Engineer: What is the starting design, and how does it sit?

Analyst: It is an antibody Fv against the Mth938-like domain-containing protein. Every structure and binding effect here is computed, not measured.

Engineer: The target sequence is MAWEAGQGHYPYQATIDAYGDGGFRFAEMSHRGSLICLPSGMYAWHVEAAGDVTLVSLARVIESADNIDVLLIGMGPDIAAIPPEIRATLREKGVIVEAVSTGSAIRTYNVLLAENRAVGAALISVEKAR

The starting Fv is VH: QVQLQQSGADLVRPGASVKLSCTASGFDLTKLFLHWVKQRPEQGLEWIGRIYAQKGGAKYAPKFQDKATLTADTSSNTAYLQLSSLTSEDTAVYYCGRKSKGISWGQGTTLTVSS VL: DIVMTQSQKLMSTSVGDRVSITCKASQIVKEMVAWYQQKPGQSPKPLIYLASNRATGVPDRFTGSGSGTDFTLTINNVQSDDLADYFCLQGFSVPLTFGAGTKLELK

Predicted complex (target, then binder):
């Protein structure tokens, strides 16, 4: 069963099994496009580039802030800065933000999720895994 | 009004089991992690574990893996801490807590294990 | 397990003073430290989360600082209502662990 960007919501949080080719694999499925991962589930995310990461594009994460302690933001193939108001808004809600490459974000997210930590991720898709 | 209401004080004999409750009002406990801690005057506060009832998973501190069982009843919005094979070391105050800019705790349940 | 050490078990102070209570982690915990106040017969009250953010309703005379392994709760202009036990919690690694506490009392 293929799951593509913008098609919906998978109601369980999952580790990311693979990434690249503009998408992610999790829970025996493939998703094209960017991805939000929360305790409430996996969601298609419309953000395609680091410059599109804003409080508005992270609204679903912000609404779920009481359910996570850490948010991993995968900024694409390389590190990119995020607007300071994103860190400040999430910190006020008790969430530490780590903005790193998508590959690094996935690795940390998977470790924290396997430890049953309260973790979320917002992952910009990339063409090549590293 | 967001509130965690814990069950009342209990006096039990060694070797028995007990089930302590924590009822949420003003929020759906299945949408949040719920933590449990044990407090004794000489040993301070110890984290027992946490549960995320919607996913059905609980995580325990190693020393409590064979002592404690965390469950939840979504229909009654209530979480439970079951303690087995009670000894005098289980005499303590037990708190449940939820994240809300820090962890907000219930009022606590005093458990006394005595022959 | 990460050990949270509060080396000061008891601190004596006077109303109006500035007091600093320390907490040291045995490993890096970044900023995932909280501070709690507890009075006899009461549940712990959150004071500080994420090392430096005040919980709801906490006066600004309570401040938290630190990152990594060394953390401090500072109480400026101590009032009689601040006489309590204070302890830290790390939320970085499972199991979550608490400091043993620091009791603040009047001289």
């Amino acid at each position: 069963m293929a799951w593509e960007a913008g098609q919906g919501h998978y109601p369980y949080q999952a580790t990311i099994d693979a990434y690249g080719d503009g998408g992610f694999r999790f829970a025996e499925m493939s998703h094209r496009g960017s991805l939000i991962c929360l305790p409430s589930g996996m969601y298609a995310w419309h953000v395609e580039a680091a410059g599109d990461v804003t409080l508005v594009s992270l609204a679903r994460v912000i609404e779920s802030a009481d359910n996570i302690d850490v948010l991993l933001i995968g900024m694409g193939p390389d590190i990119a800065a995020i607007p300071p108001e994103i860190r400040a808004t999430l910190r006020e809600k008790g969430v530490i933000v780590e903005a790193v490459s998508t590959g690094s974000a996935i690795r940390t997210y998977n470790v924290l999720l396997a430890e049953n930590r309260a973790v979320g991720a917002a992952l910009i898709s990339v063409e090549k895994a590293r | 009004q967001v509130q965690l209401q814990q069950s009342g004080a209990d006096l039990v004999r060694p070797g028995a089991s007990v089930k302590l409750s924590c009822t949420a009002s003003g929020f759906d406990l299945t949408k949040l992690f719920l933590h449990w801690v044990k407090q004794r005057p000489e040993q301070g506060l110890e984290w027992i574990g946490r549960i995320y009832a919607q996913k059905g998973g609980a995580k325990y501190a190693p020393k409590f893996q064979d002592k404690a069982t965390l469950t939840a009843d979504t229909s009654s919005n209530t979480a439970y801490l079951q303690l087995s094979s009670l000894t005098s070391e289980d005499t303590a105050v037990y708190y449940c807590g939820r994240k809300s800019k820090g962890i907000s705790w219930g009022q606590g349940t005093t458990l006394t294990v005595s022959s | 397990d990460i050990v949270m050490t509060q080396s000061q078990k008891l601190m004596s102070t006077s109303v109006g003073d500035r007091v600093s209570i320390t907490c040291k982690a045995s490993q890096i915990v970044k900023e995932m430290v909280a501070w709690y106040q507890q009075k006899p017969g009461q549940s712990p009250k959150p004071l500080i989360y994420l090392a430096s953010n005040r919980a709801t309703g906490v006066p600004d005379r309570f401040t938290g600082s630190g990152s990594g392994t060394d953390f401090t709760l500072t109480i400026n202009n101590v009032q009689s209502d601040d006489l309590a036990d204070y302890f830290c919690l790390q939320g970085f690694s499972v199991p979550l662990t608490f400091g043993a506490g620091t009791k603040l009392e009047l001289k």

Analyst: Numbering is sequential along each chain, and residues without a chain label are the target's. Heavy-chain CDR-H3 forms salt bridges with D66, D69 and E92, while CDR-H2 reaches P39 and N116. The light chain covers R91, G94 and I96 and hydrogen-bonds to R117.

Engineer: What does heavy-chain Y52F/K55N with light-chain F92Y do?

Analyst: The old residues respectively rest on P39, graze Q13 and bond to R117 through the backbone. Predicted affinity rises, making this candidate the reference. The new phenylalanine covers P39 and S40, the asparagine meets Y12, and heavy-chain Q54 gains a bond to the S40 backbone. The R117 bond persists. A closer CDR-H2 fit may explain the gain.

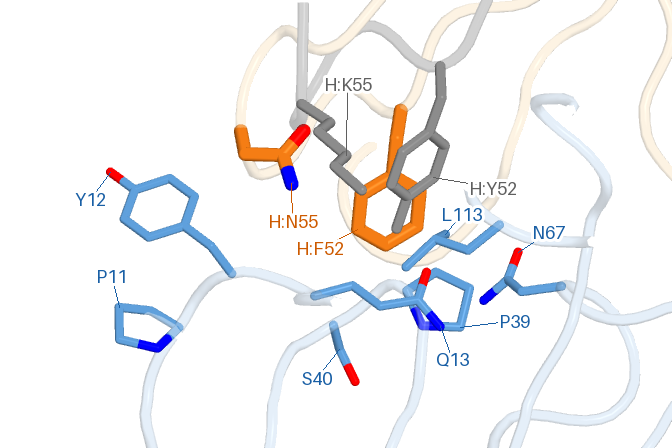
Heavy-chain Y52F/K55N near Y12, P39 and S40, with old side chains gray, new ones orange and target residues blue. These views use one predicted model apiece and draw its polar contacts as dashes; the text goes by what most predictions agree on, which may be fewer bonds.

Engineer: And heavy-chain L32H with light-chain M32L?

Analyst: The leucine now only brushes D66 and N67; the methionine lies against D69, V70 and I96. The modelled interaction gets stronger, and both carry forward. Histidine stays peripheral, the new leucine keeps D69 and I96, and light-chain S52 and N53 gain bonds to R91. The light chain may seat better, though neither substitution is isolated.

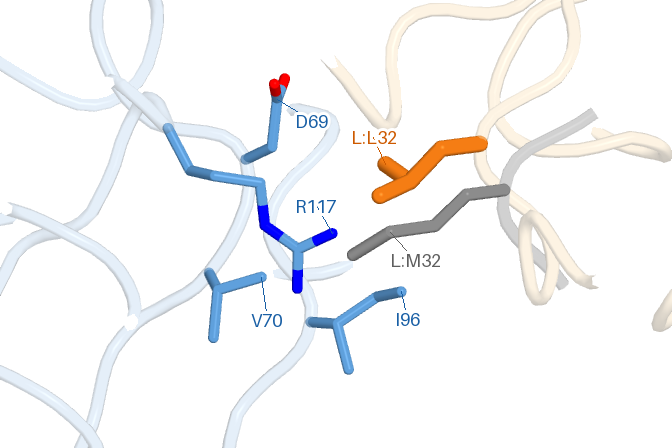
Light-chain M32L beside D69, V70 and I96.

Engineer: What about light-chain N53Q/Y92N?

Analyst: The asparagine bonds to the R91 backbone; the tyrosine lies against R117 and bonds to it. Predicted affinity holds steady, so the reference stays. Hydrogen bonds to R91 are lost while R117 gains one, changes that may offset each other.

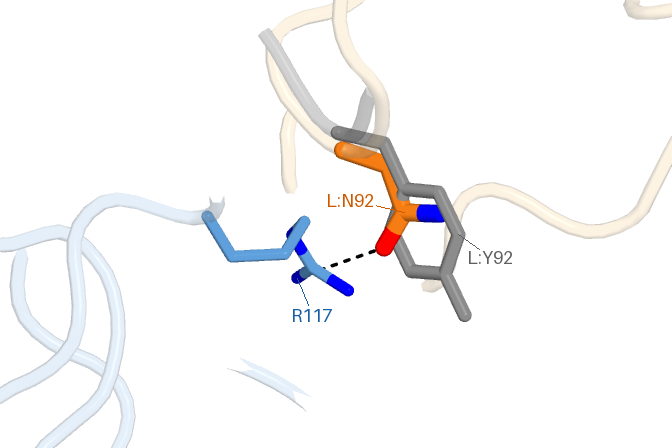
Light-chain Y92N beside R117.

Engineer: Heavy-chain K31H with light-chain L50D?

Analyst: The lysine's backbone bonds to N67. The leucine covers R91, G94 and I96, with a backbone bond to R91. Predicted affinity falls sharply. Histidine preserves the N67 bond, but aspartate hardly reaches the target, and neighbouring bonds to R91 vanish. Despite the arginine's charge, this patch probably needs nonpolar cover.

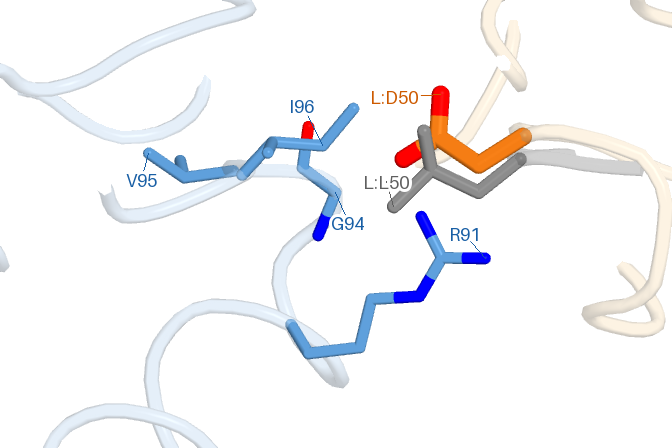
Light-chain L50D near R91, G94 and I96.

Engineer: And light-chain Y92F alone?

Analyst: The tyrosine rests on R117 and bonds to it through its own backbone. The reversal is predicted to be tolerated, without displacing the reference. Both contacts survive, so the hydroxyl seems dispensable and the first candidate's gain probably comes from its heavy-chain pair.

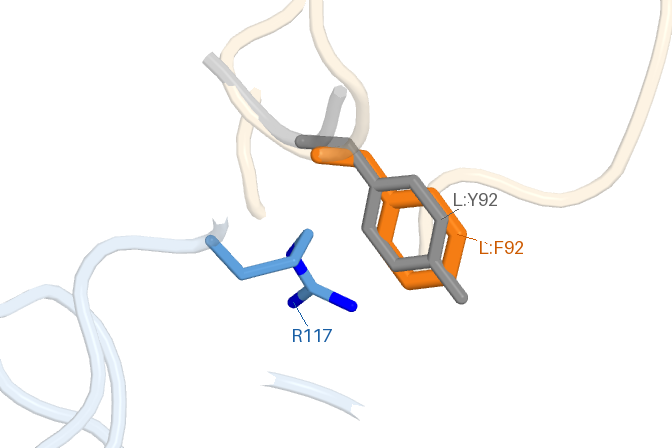
Light-chain Y92F beside R117.

Engineer: How does heavy-chain F33Y/K59R fare?

Analyst: The phenylalanine contacts P39 and N67; the lysine touches and hydrogen-bonds to N116. The modelled interaction is about as strong, and the reference stands. These conservative replacements reproduce the contacts, and a new bond from heavy-chain N55 to P39 brings no evident benefit.

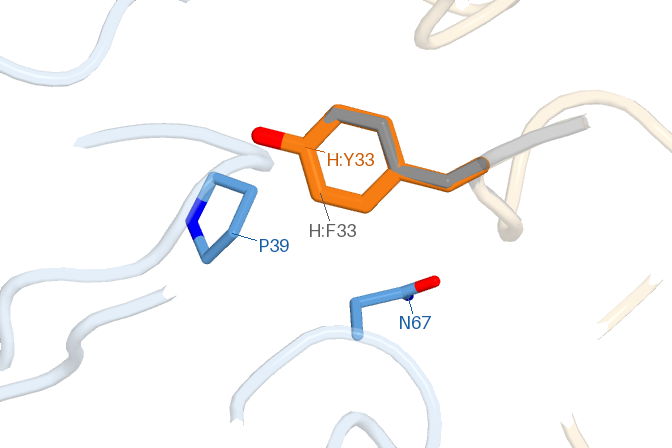
Heavy-chain F33Y beside P39 and N67.

Engineer: What of heavy-chain R98Y with light-chain E31A/Y49I?

Analyst: Arginine pairs with D66 and glutamate with R91, while tyrosine covers E92 and G94 and bonds to the E92 backbone. This is predicted to be severely damaging. Both salt bridges disappear, and isoleucine merely skims G94. Any of these losses could contribute.

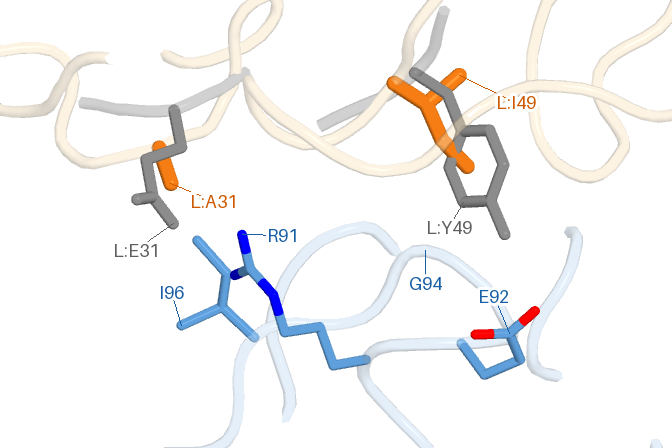
Light-chain E31A/Y49I near R91, E92 and G94.

Engineer: And heavy-chain R50Y/F52W?

Analyst: The arginine bonds to the N116 backbone, and the phenylalanine sits against P39, S40 and N67. The modelled interaction gets weaker. Those contacts remain and tryptophan adds a bond to P39, but heavy-chain Q54 leaves S40. The larger rings may crowd the loop.

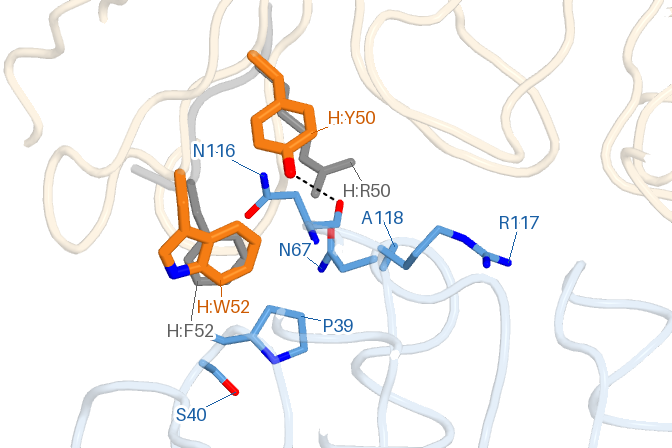
Heavy-chain R50Y/F52W near P39, S40, N67 and N116.

Engineer: Heavy-chain K101R with light-chain L32R?

Analyst: The lysine pairs with E92; the leucine touches D69 and I96. Predicted affinity falls steeply. Light-chain R32 gains a salt bridge to D69 but leaves I96, while heavy-chain R101 abandons E92 and approaches the like-charged K93. Heavy-chain R98 also loses D66. One new ion pair apparently cannot repay that disruption.

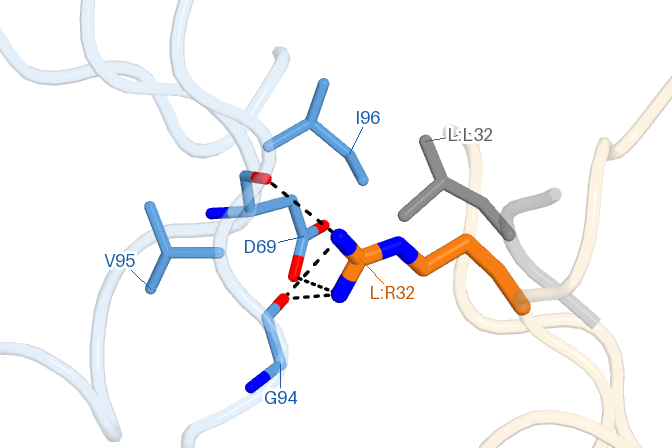
Light-chain L32R near D69, G94 and I96.

Engineer: What does heavy-chain G57V do?

Analyst: The glycine has no lasting contact. The substitution is predicted to be advantageous and joins the reference. Valine lies against Y12, and heavy-chain N55 gains a bond to the P39 backbone. A small hydrophobic group probably fills unused space beside the aromatic ring.

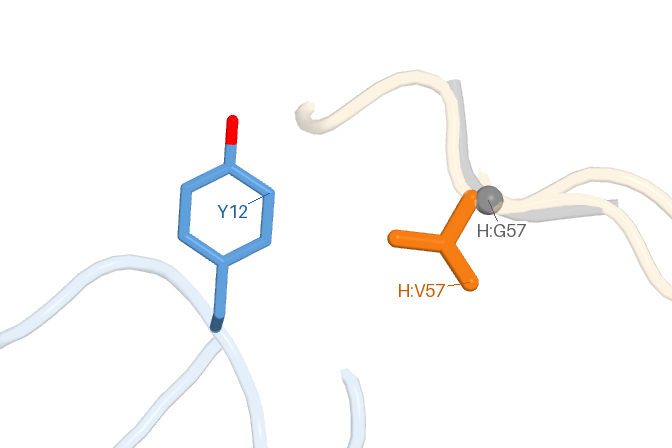
Heavy-chain G57V beside Y12.

Engineer: And heavy-chain K31N with light-chain Y49L?

Analyst: The lysine's backbone bonds to N67, and the tyrosine engages E92 and G94. Here the modelled interaction weakens. Asparagine keeps the N67 bond, but leucine loses E92 and scarcely meets G94. Losing the tyrosine's ring and hydroxyl is the likelier cause.

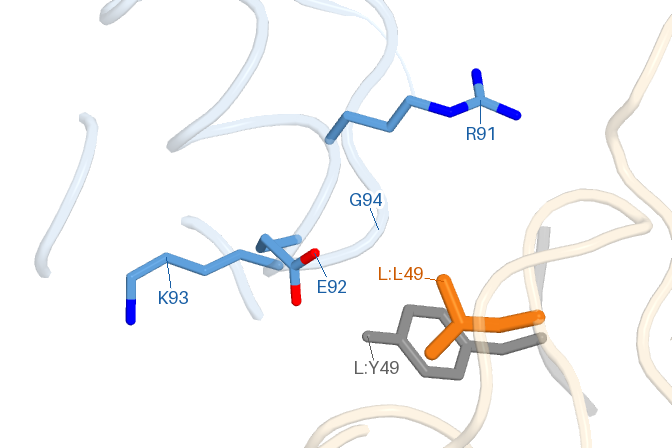
Light-chain Y49L near R91, E92 and G94.

Engineer: How about heavy-chain K99S with light-chain S93D?

Analyst: The lysine pairs with D69 and bonds to the I68 backbone; the serine grazes R117. Predicted affinity falls. The new serine makes neither interaction, aspartate stays marginal, and heavy-chain R98 loses its D66 bridge. This acidic patch seems to need a long, positive side chain.

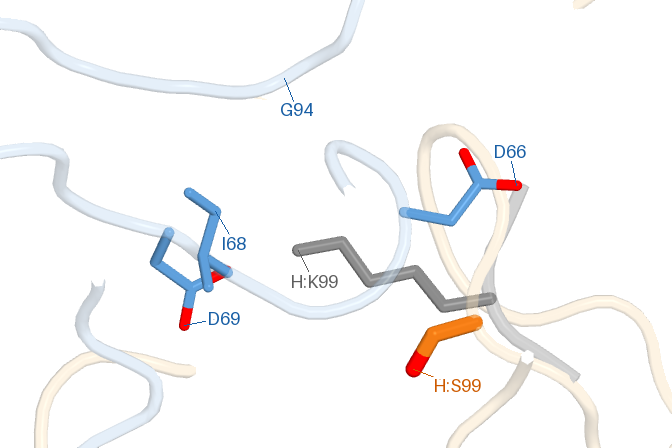
Heavy-chain K99S near D66, I68 and D69.

Engineer: Heavy-chain F52L with light-chain L32T/L50I?

Analyst: The old residues respectively cover P39, S40 and N67; D69 and I96; and R91, G94 and I96. The combination is predicted to be damaging. Isoleucine preserves its contacts, but the new leucine misses N67, threonine misses I96, and the hold on N116 loosens. The two smaller side chains may leave gaps.

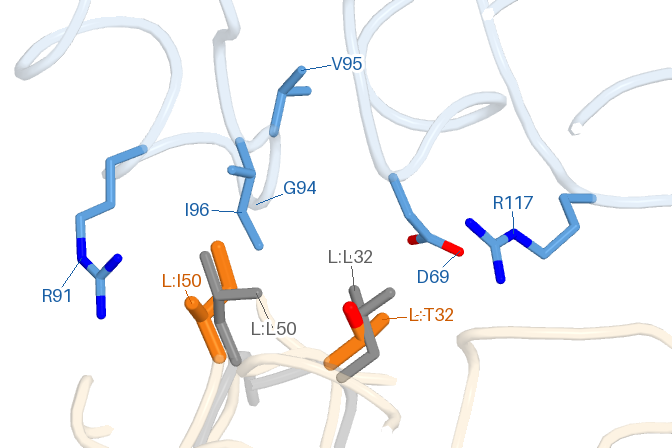
Light-chain L32T/L50I near D69, R91 and I96.

Engineer: And heavy-chain Q54G with light-chain K30S?

Analyst: The glutamine bonds to the backbones of P11 and S40. The lysine, initially paired with E98, has no stable partner in the reference. The modelled interaction gets stronger, and this becomes the reference. Glycine gives up both bonds and serine only brushes I96, so the contacts do not explain the gain.

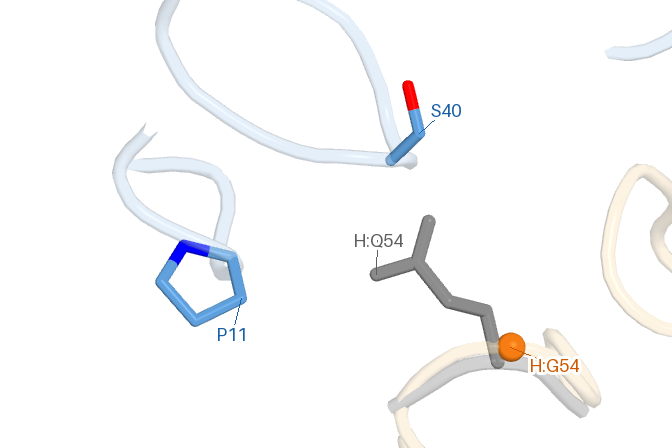
Heavy-chain Q54G near P11 and S40.

Engineer: What about heavy-chain F33I?

Analyst: The phenylalanine touches P39 and N67, with a backbone bond to N67. Predicted affinity is essentially unchanged, as is the reference. Isoleucine keeps these contacts amid shifts elsewhere, suggesting that an aromatic ring is optional.

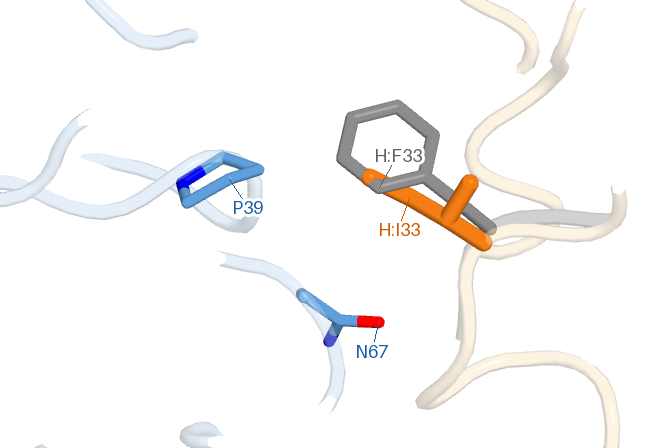
Heavy-chain F33I beside P39 and N67.

Engineer: Light-chain Y49P?

Analyst: This framework tyrosine covers E92 and G94 and bonds to the E92 backbone. Predicted affinity falls. Proline makes no sustained contact, and light-chain L50 loses its bond to R91. This single substitution supports the tyrosine's importance, although proline may also distort the backbone.

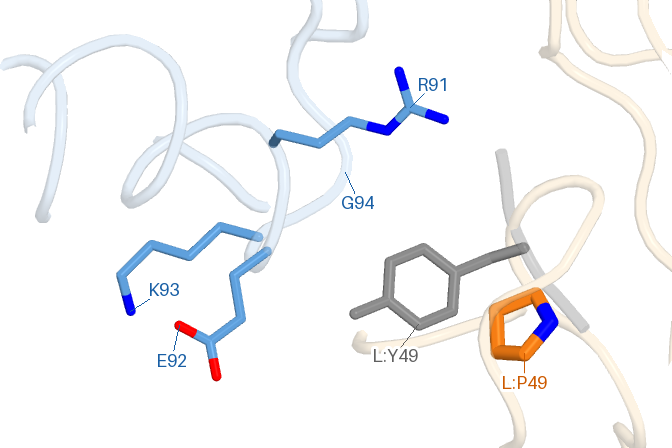
Light-chain Y49P near R91, E92 and G94.

Engineer: And heavy-chain K99F with light-chain S52L?

Analyst: The lysine engages D66, I68 and D69; the serine hydrogen-bonds to R91. The modelled interaction gets weaker. Phenylalanine finds no partner, leucine loses the bond, and heavy-chain K101 switches from E92 to D69. Nonpolar groups apparently cannot replace these polar interactions.

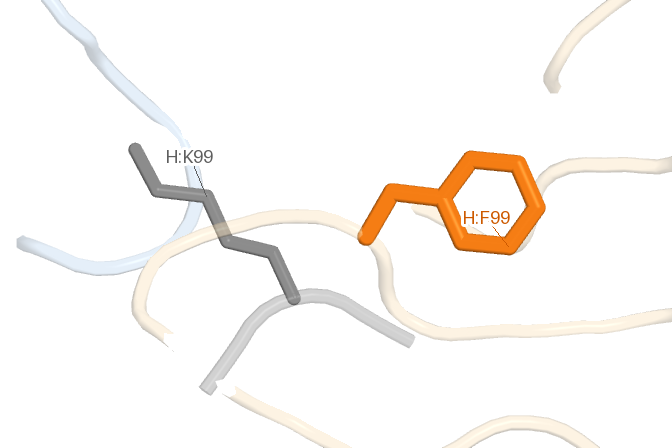
Heavy-chain K99F, with the old binder overlaid on the new pose and no target residue close enough to draw.

Engineer: Which design is best overall?

Analyst: The one carrying heavy-chain L32H/Y52F/Q54G/K55N/G57V and light-chain K30S/M32L/F92Y. Its interface is confidently modelled, and its predicted affinity is far above the start's.

Its sequence is VH: QVQLQQSGADLVRPGASVKLSCTASGFDLTKHFLHWVKQRPEQGLEWIGRIFAGNGVAKYAPKFQDKATLTADTSSNTAYLQLSSLTSEDTAVYYCGRKSKGISWGQGTTLTVSS VL: DIVMTQSQKLMSTSVGDRVSITCKASQIVSELVAWYQQKPGQSPKPLIYLASNRATGVPDRFTGSGSGTDFTLTINNVQSDDLADYFCLQGYSVPLTFGAGTKLELK

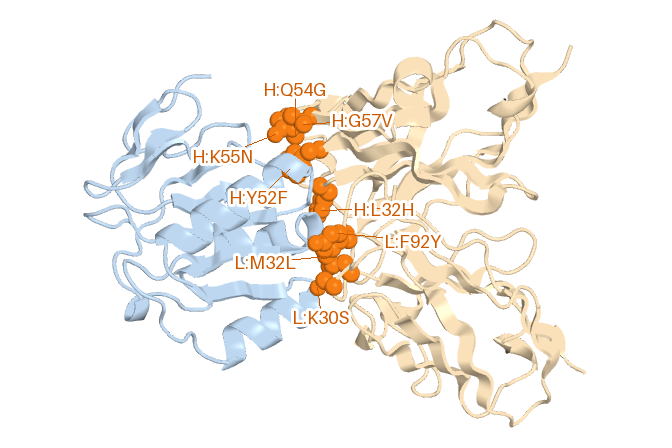
The final complex, target pale blue and binder pale orange, with side chains that differ from the start as orange spheres.

Engineer: So what does this target want?

Analyst: The predictions favor complementary charges: heavy-chain R98, K99 and K101 facing D66, D69 and E92, and light-chain E31 facing R91. Around R91, G94 and I96, they favor tyrosine at light-chain 49, leucines at 32 and 50, and small polar side chains at 52 and 53. In CDR-H2, they favor phenylalanine at 52 against P39 and S40, with asparagine at 55 and valine at 57 against Y12. Heavy-chain 33 and light-chain 92 accept some variety, keeping their backbone bonds.

They disfavor breaking those salt bridges, replacing light-chain Y49, putting charge at light-chain 32 or 50, and resizing heavy-chain F52. Most of this evidence comes from combined substitutions, so individual contributions remain uncertain.